The target is a bacterial tRNA(adenine34) deaminase.

Target sequence: MKDAKDLEFMAAALEQARAGQETPGGAQVGCVLVENGAVVCSSFNEGDLQCDPTAHAEMVGIRRLCKERKSTSLKGITVYCTLQPCGMCTMACLWAGVSRIVYGAARNDVNSVYFESRHFDTADFIHQAFRDDLDVKGGVLSKECTSFYLKPEDTAPNDPAHDVTSSPSLS

Starting minibinder, 83 residues: SAELERIKALIEENRAFKANLRAKGPAGFTEADLAHIEELKRRIDEGIAKLNAMDDPDVEEEVIVLRGILKTQRVDFIQLKNQ

All structures here are predicted, and every change in binding is a computational model's judgement of them, not a measurement.

Step 1 makes Gln79Met in helix 3 of the starting design, which is the first reference. Predicted affinity decreases. Binder Gln79 hydrogen-bonds to both the backbone and side chain of target Ser42 while resting against target Arg64. Methionine keeps the Arg64 contact but has no amide to make those bonds, which probably accounts for the loss. Gln79 stays.

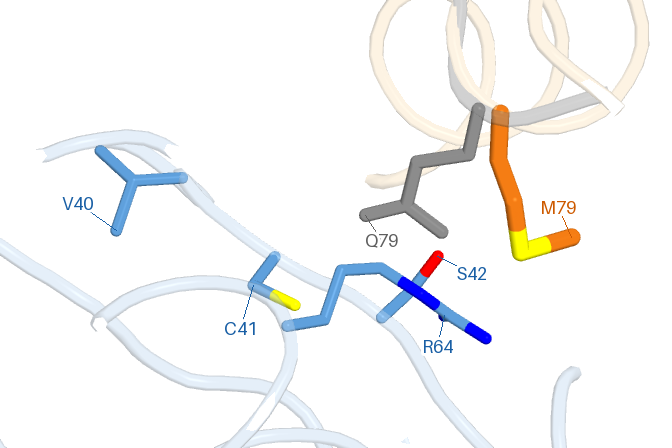
Gln79Met beside target Ser42 and Arg64, with the old side chain in gray, the new one in orange and target residues in blue. Dashes in these pictures mark polar contacts in a single prediction; a bond that most other predictions lack is treated as absent in the text.

Step 2, Arg15Glu + Glu61Asp + Ile64Leu, is expected to reduce affinity sharply. In the reference, binder Arg15 on helix 1 forms a salt bridge with target Glu15. On helix 3, Ile64 lies against target Leu7 and Glu8, and Glu61 grazes target Leu141. The model cannot place the variant with confidence, so its contacts are unknown. Turning a salt bridge into two facing acids is a plausible cause, but the edits cannot be separated, and all are dropped.

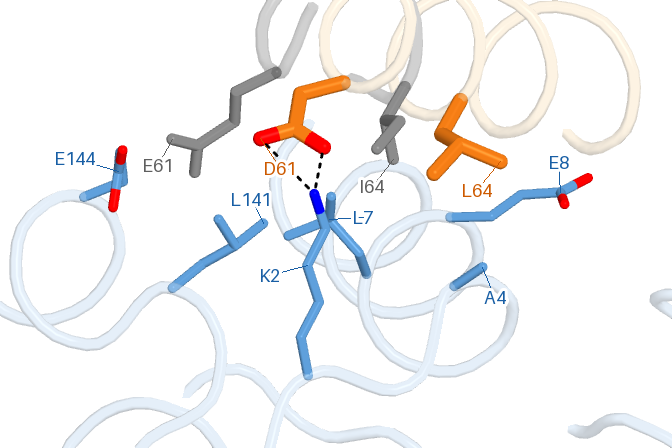
Ile64Leu and Glu61Asp with target Leu7, Glu8 and Leu141.

Step 3 tries Asp76Gln and gives a poorer predicted binder. Asp76, on binder helix 3, hydrogen-bonds to target Gln16 and Ser42, linking a helix and a strand. Glutamine, one carbon longer, keeps Gln16 but trades Ser42 for the backbone of target Glu15. The binder shifts, gaining some contacts while its Arg15, Arg67 and Lys71 lose packing. The extra reach seems a poor match for this spot, and the reference stands.

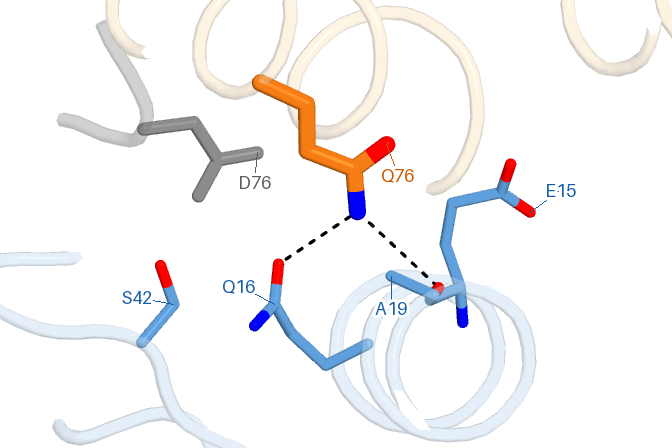
Asp76Gln with target Glu15, Gln16 and Ser42.

Step 4 is Arg15Phe + Arg22Lys + Gln79His. By the model, this variant is much less likely to bind. Binder Phe15 spreads over target Glu15, Arg18, Ala19 and Glu22 but cannot form the salt bridge. His79 makes no lasting contact, giving up target Ser42 and Arg64, and binder position 22 loses what was only a glancing touch. The added packing apparently fails to repay the lost polar contacts, though no single edit can be blamed. None is kept.

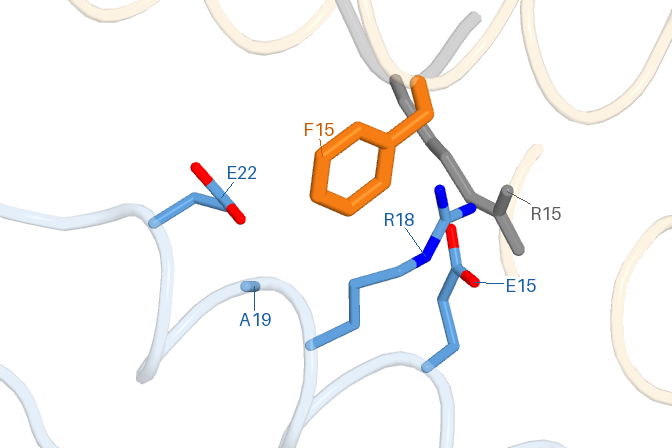
Arg15Phe with target Glu15, Arg18, Ala19 and Glu22.

In step 5, Ile69Asn + Val75Trp + Asp76Gln, predicted affinity falls steeply. Binder Ile69 normally leans on target Glu15, and Val75 on target Val40 and Cys41. No reliable bound arrangement emerges for the variant. Asp76Gln is already unfavorable alone, and a bulky indole at 75 or the loss of a nonpolar side chain at 69 may add to the cost. The set is discarded.

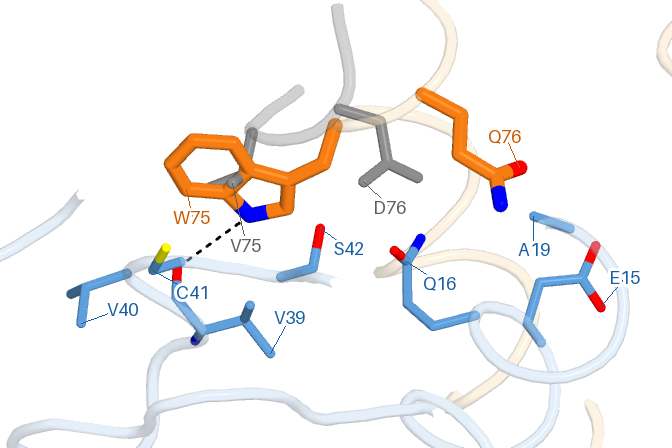
Val75Trp and Asp76Gln with target Gln16 and the stretch from Val39 to Ser42.

Step 6, Ala2Lys + Ala19Lys + Asp76Asn, is expected to enhance affinity. On binder helix 1, position 2 has no stable target contact before or after, while the new Lys19 just brushes target Glu22 and may add a weak attraction. Asn76 keeps the hydrogen bond to target Gln16 but not the one to Ser42. Elsewhere, binder Arg67 gains a salt bridge to target Glu8, Val65 reaches target Leu7, and Thr72 moves its packing from target Val39 and Ser42 to Ala12. The gain cannot be assigned to one edit, and all three enter the new reference.

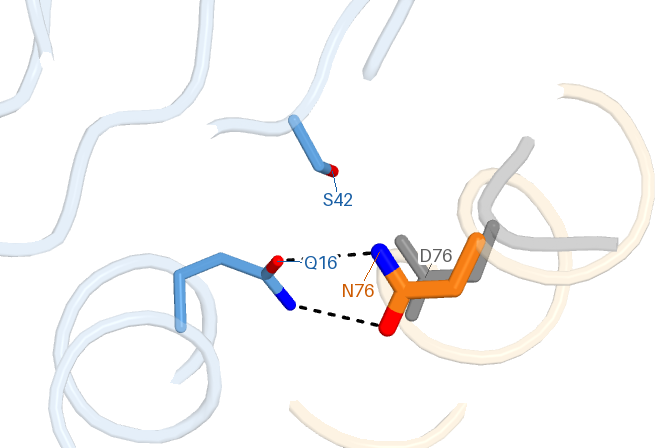
Asp76Asn with target Gln16 and Ser42.

Step 7 combines Lys19Asp + Thr72Arg + Val75Gln, giving a far poorer predicted binder. In the reference, Thr72 on helix 3 sits against target Ala12 and Glu15 and hydrogen-bonds to Gln16 and Ser42, while binder Val75 covers target Val39 and Cys41. The variant's placement is too uncertain to read contacts from. Arginine may be too large for the space at 72, and Asp19 would bring an acid near target Glu22. The reference is unchanged.

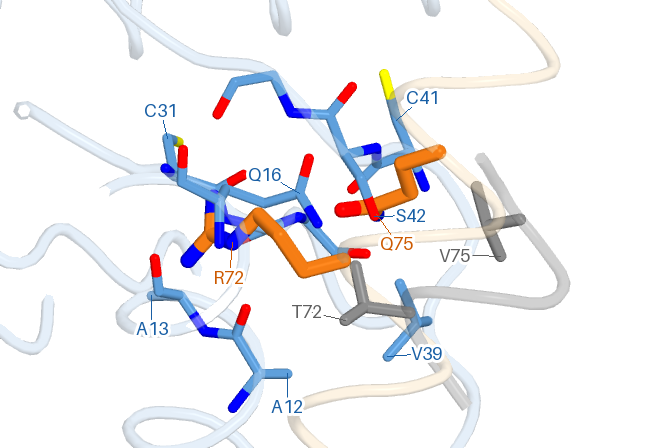
Thr72Arg and Val75Gln, overlaid on the reference pose, with target Ala12, Gln16, Val32, Val39 and Cys41.

Step 8 is Val75Phe alone. Predicted affinity decreases greatly. The ring touches more of the target than valine does, spanning Val39 to Ser42, and binder Asn76 gains a bond to Ser42. However, binder Thr72 loses its bond to that serine, Gln79 loses its bond to the serine's backbone, and Val65 leaves target Leu7. A rigid ring may wedge helix 3 out of position, so that more local contact costs fit elsewhere. Val75 stays.

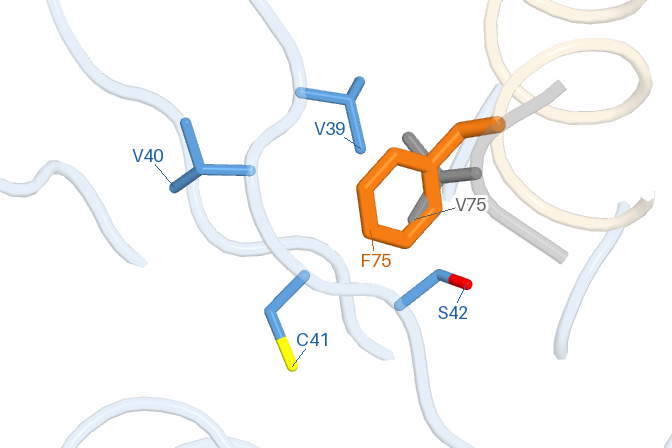
Val75Phe with target Val39, Val40, Cys41 and Ser42.

With Thr72Val in step 9, the design is more likely to bind, by the model. Valine has nearly the shape of threonine, with a methyl in place of the hydroxyl. It gives up the hydrogen bonds to target Gln16 and Ser42, keeps the packing against Ala12 and Glu15, and now also nestles against Gln16 and Val32. Binder Asn76 and Gln79 each gain a hydrogen bond to target Ser42. The likely reading is that this partly nonpolar site suits a small hydrophobic group, while neighbors satisfy the serine. This variant becomes the reference.

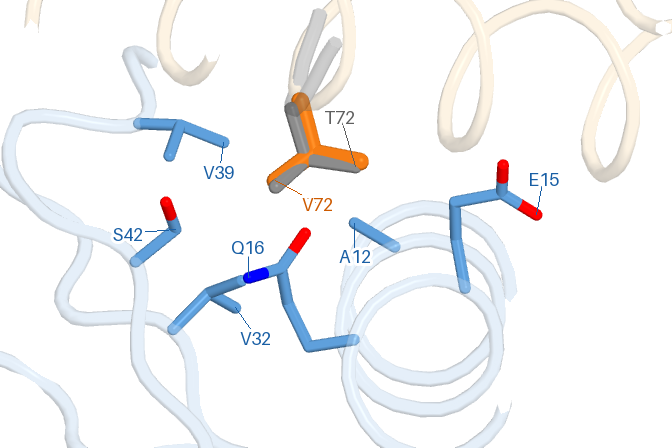
Thr72Val with target Ala12, Glu15, Gln16, Val32 and Ser42.

Step 10, Asn76Asp, leaves predicted affinity about level. The restored aspartate bonds to target Gln16 and Ser42 just as asparagine does, although binder Ile64 slips off target Ala4. With Val72 present, length and hydrogen bonding appear to matter more than charge at 76. This also cautions against crediting step 6 to Asp76Asn alone. The reference keeps Asn76.

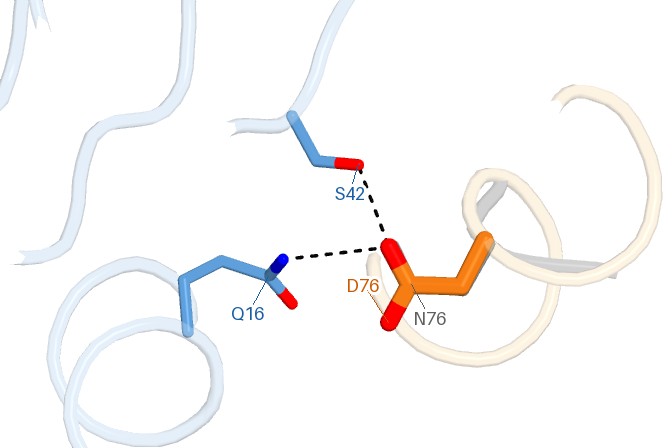
Asn76Asp with target Gln16 and Ser42.

Step 11 makes Val65Ile, which is expected to have little effect on affinity. Either side chain at this helix 3 position meets target Leu7 and Ala11. The nonpolar patch seems to accommodate the extra carbon without offering it a new partner, and Val65 remains.

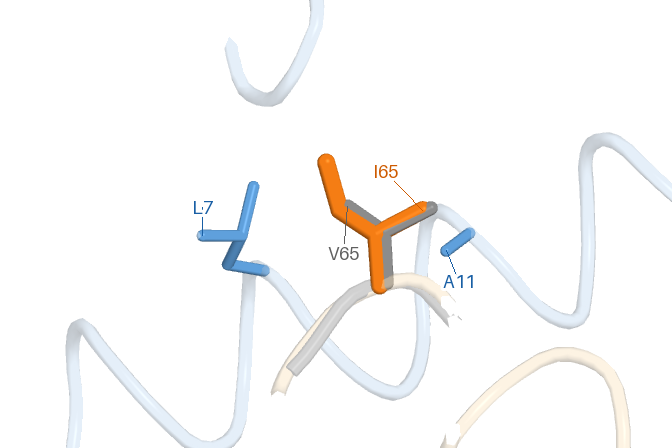
Val65Ile with target Leu7 and Ala11.

Step 12 is Glu61Ile + Gly68Asn + Asn76Gln, and the result is a much poorer predicted binder. Along helix 3 of the reference, Glu61 rests on target Leu7, Gly68 skims target Glu8 and Ala12, and Asn76 links target Gln16 and Ser42. The model settles on no trustworthy pose for the variant. Glutamine at 76 recalls step 3, and a side chain at 68 may crowd the target helix, but neither effect is isolated here. Nothing is carried forward.

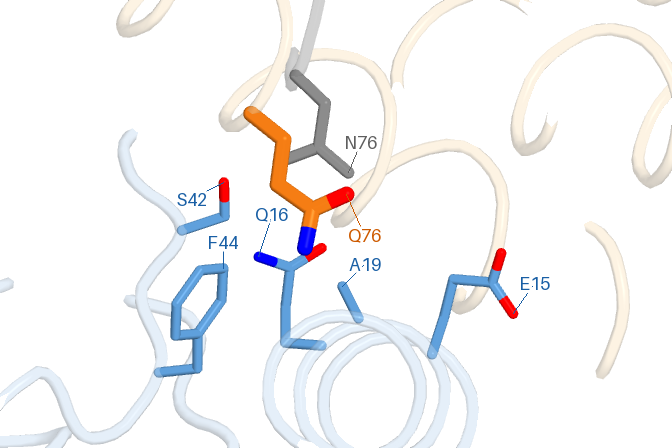
Asn76Gln, overlaid on the reference pose, with target Glu15, Gln16, Ala19, Ser42 and Phe44.

In step 13, Val75Lys, the design is about as likely to bind as the reference, by the model. Lysine preserves the contacts with target Val39 and Cys41, adds Val40, and hydrogen-bonds to the Val40 backbone. Binder Lys71 also gains a bond to the backbone of target Gly37. A flexible chain can perhaps lie along this surface in a way phenylalanine cannot. The contacts do not explain why the added bonds bring no gain. Val75 is retained.

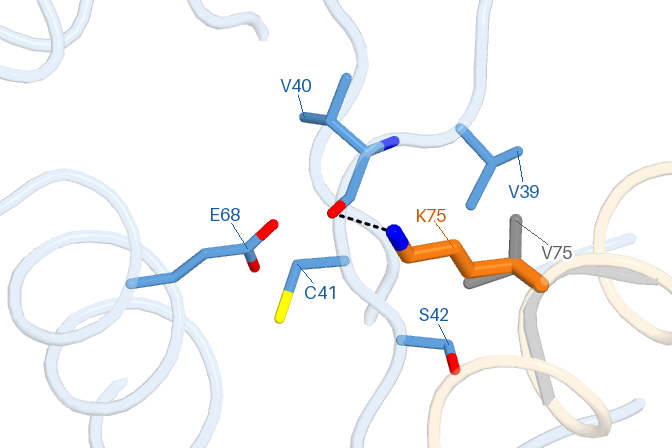
Val75Lys with target Val39, Val40 and Cys41.

Step 14, Glu61Lys + Arg67Tyr + Lys71Gln, is expected to reduce affinity substantially. Arg67 and Lys71, a turn apart on binder helix 3, both form salt bridges with target Glu8. Tyr67 still lies against Glu8, and Gln71 hydrogen-bonds to it and to the backbone of target Val39, but neither carries a charge. Binder Lys61 leaves target Leu7 and only faintly meets Leu141 and Glu144. Lost charge pairing at Glu8 is a likely cause, though the edit at 61 may contribute. The reference holds.

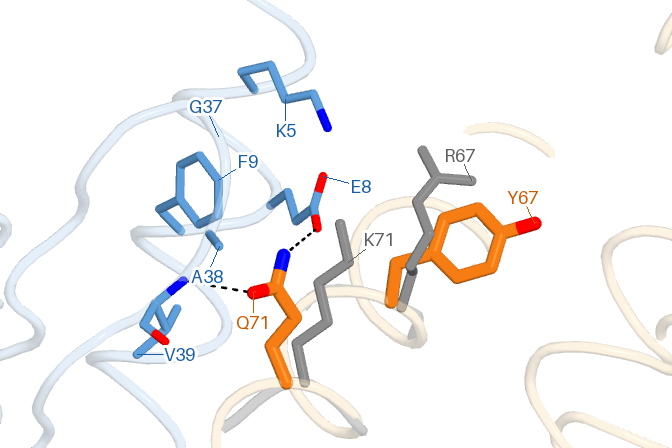
Lys71Gln and Arg67Tyr with target Lys5, Glu8 and Val39.

Step 15 makes Arg15Gln + Glu61Gln + Val72Tyr. Predicted affinity drops by a wide margin. The variant has no dependable modelled pose, so only the old contacts offer clues. Tyrosine probably overfills the space that Val72 occupies among target Ala12, Glu15, Gln16 and Val32. Binder Gln15 cannot keep the salt bridge to target Glu15, and the effect of Gln61 near target Leu7 is unknown. These edits are set aside.

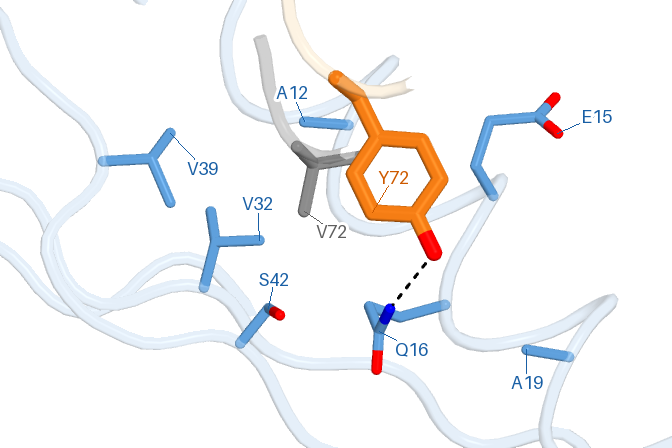
Val72Tyr with target Ala12, Glu15, Gln16 and Val32.

The best design overall is the reference from step 9, carrying Ala2Lys + Ala19Lys + Thr72Val + Asp76Asn. It is a far better predicted binder than the start, and its interface is modelled with confidence.

Final sequence: SKELERIKALIEENRAFKKNLRAKGPAGFTEADLAHIEELKRRIDEGIAKLNAMDDPDVEEEVIVLRGILKVQRVNFIQLKNQ

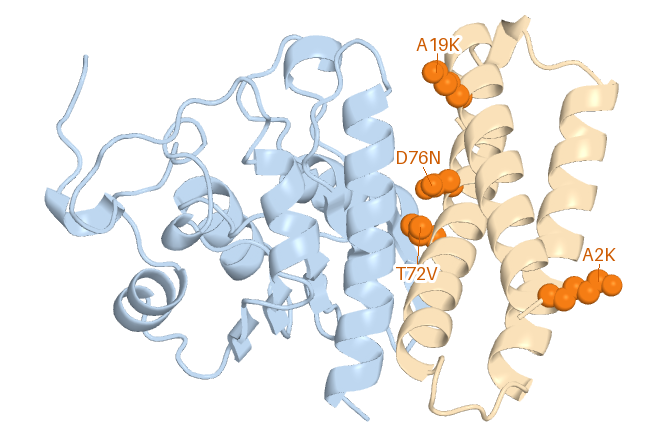
The whole final complex, with the target in pale blue, the binder in pale orange and the side chains that differ from the start as orange spheres.

The predictions favor a binder that lays helix 3 along the target helix running from Ala4 to Ala19 and against the neighboring strands. At binder position 72 they favor a small nonpolar side chain, with valine ahead of threonine. At 76 they favor a short hydrogen-bonding residue, asparagine or aspartate, between target Gln16 and Ser42. At 79, glutamine bonded to target Ser42 is preferred to methionine. Position 75 accepts valine or flexible lysine over target Val39 and Cys41, and position 65 accepts valine or isoleucine against target Leu7 and Ala11, with binder Ile64 and Ile69 supplying further packing.

Positive charge also appears favored at binder positions 67 and 71, facing target Glu8, and at 15, facing target Glu15, though that evidence comes only from combined edits. The clearest things the predictions disfavor are phenylalanine at 75, the longer glutamine at 76 and removal of the amide at 79. Large residues at 72 and replacement of Gly68 also look risky, but were tried only alongside other changes.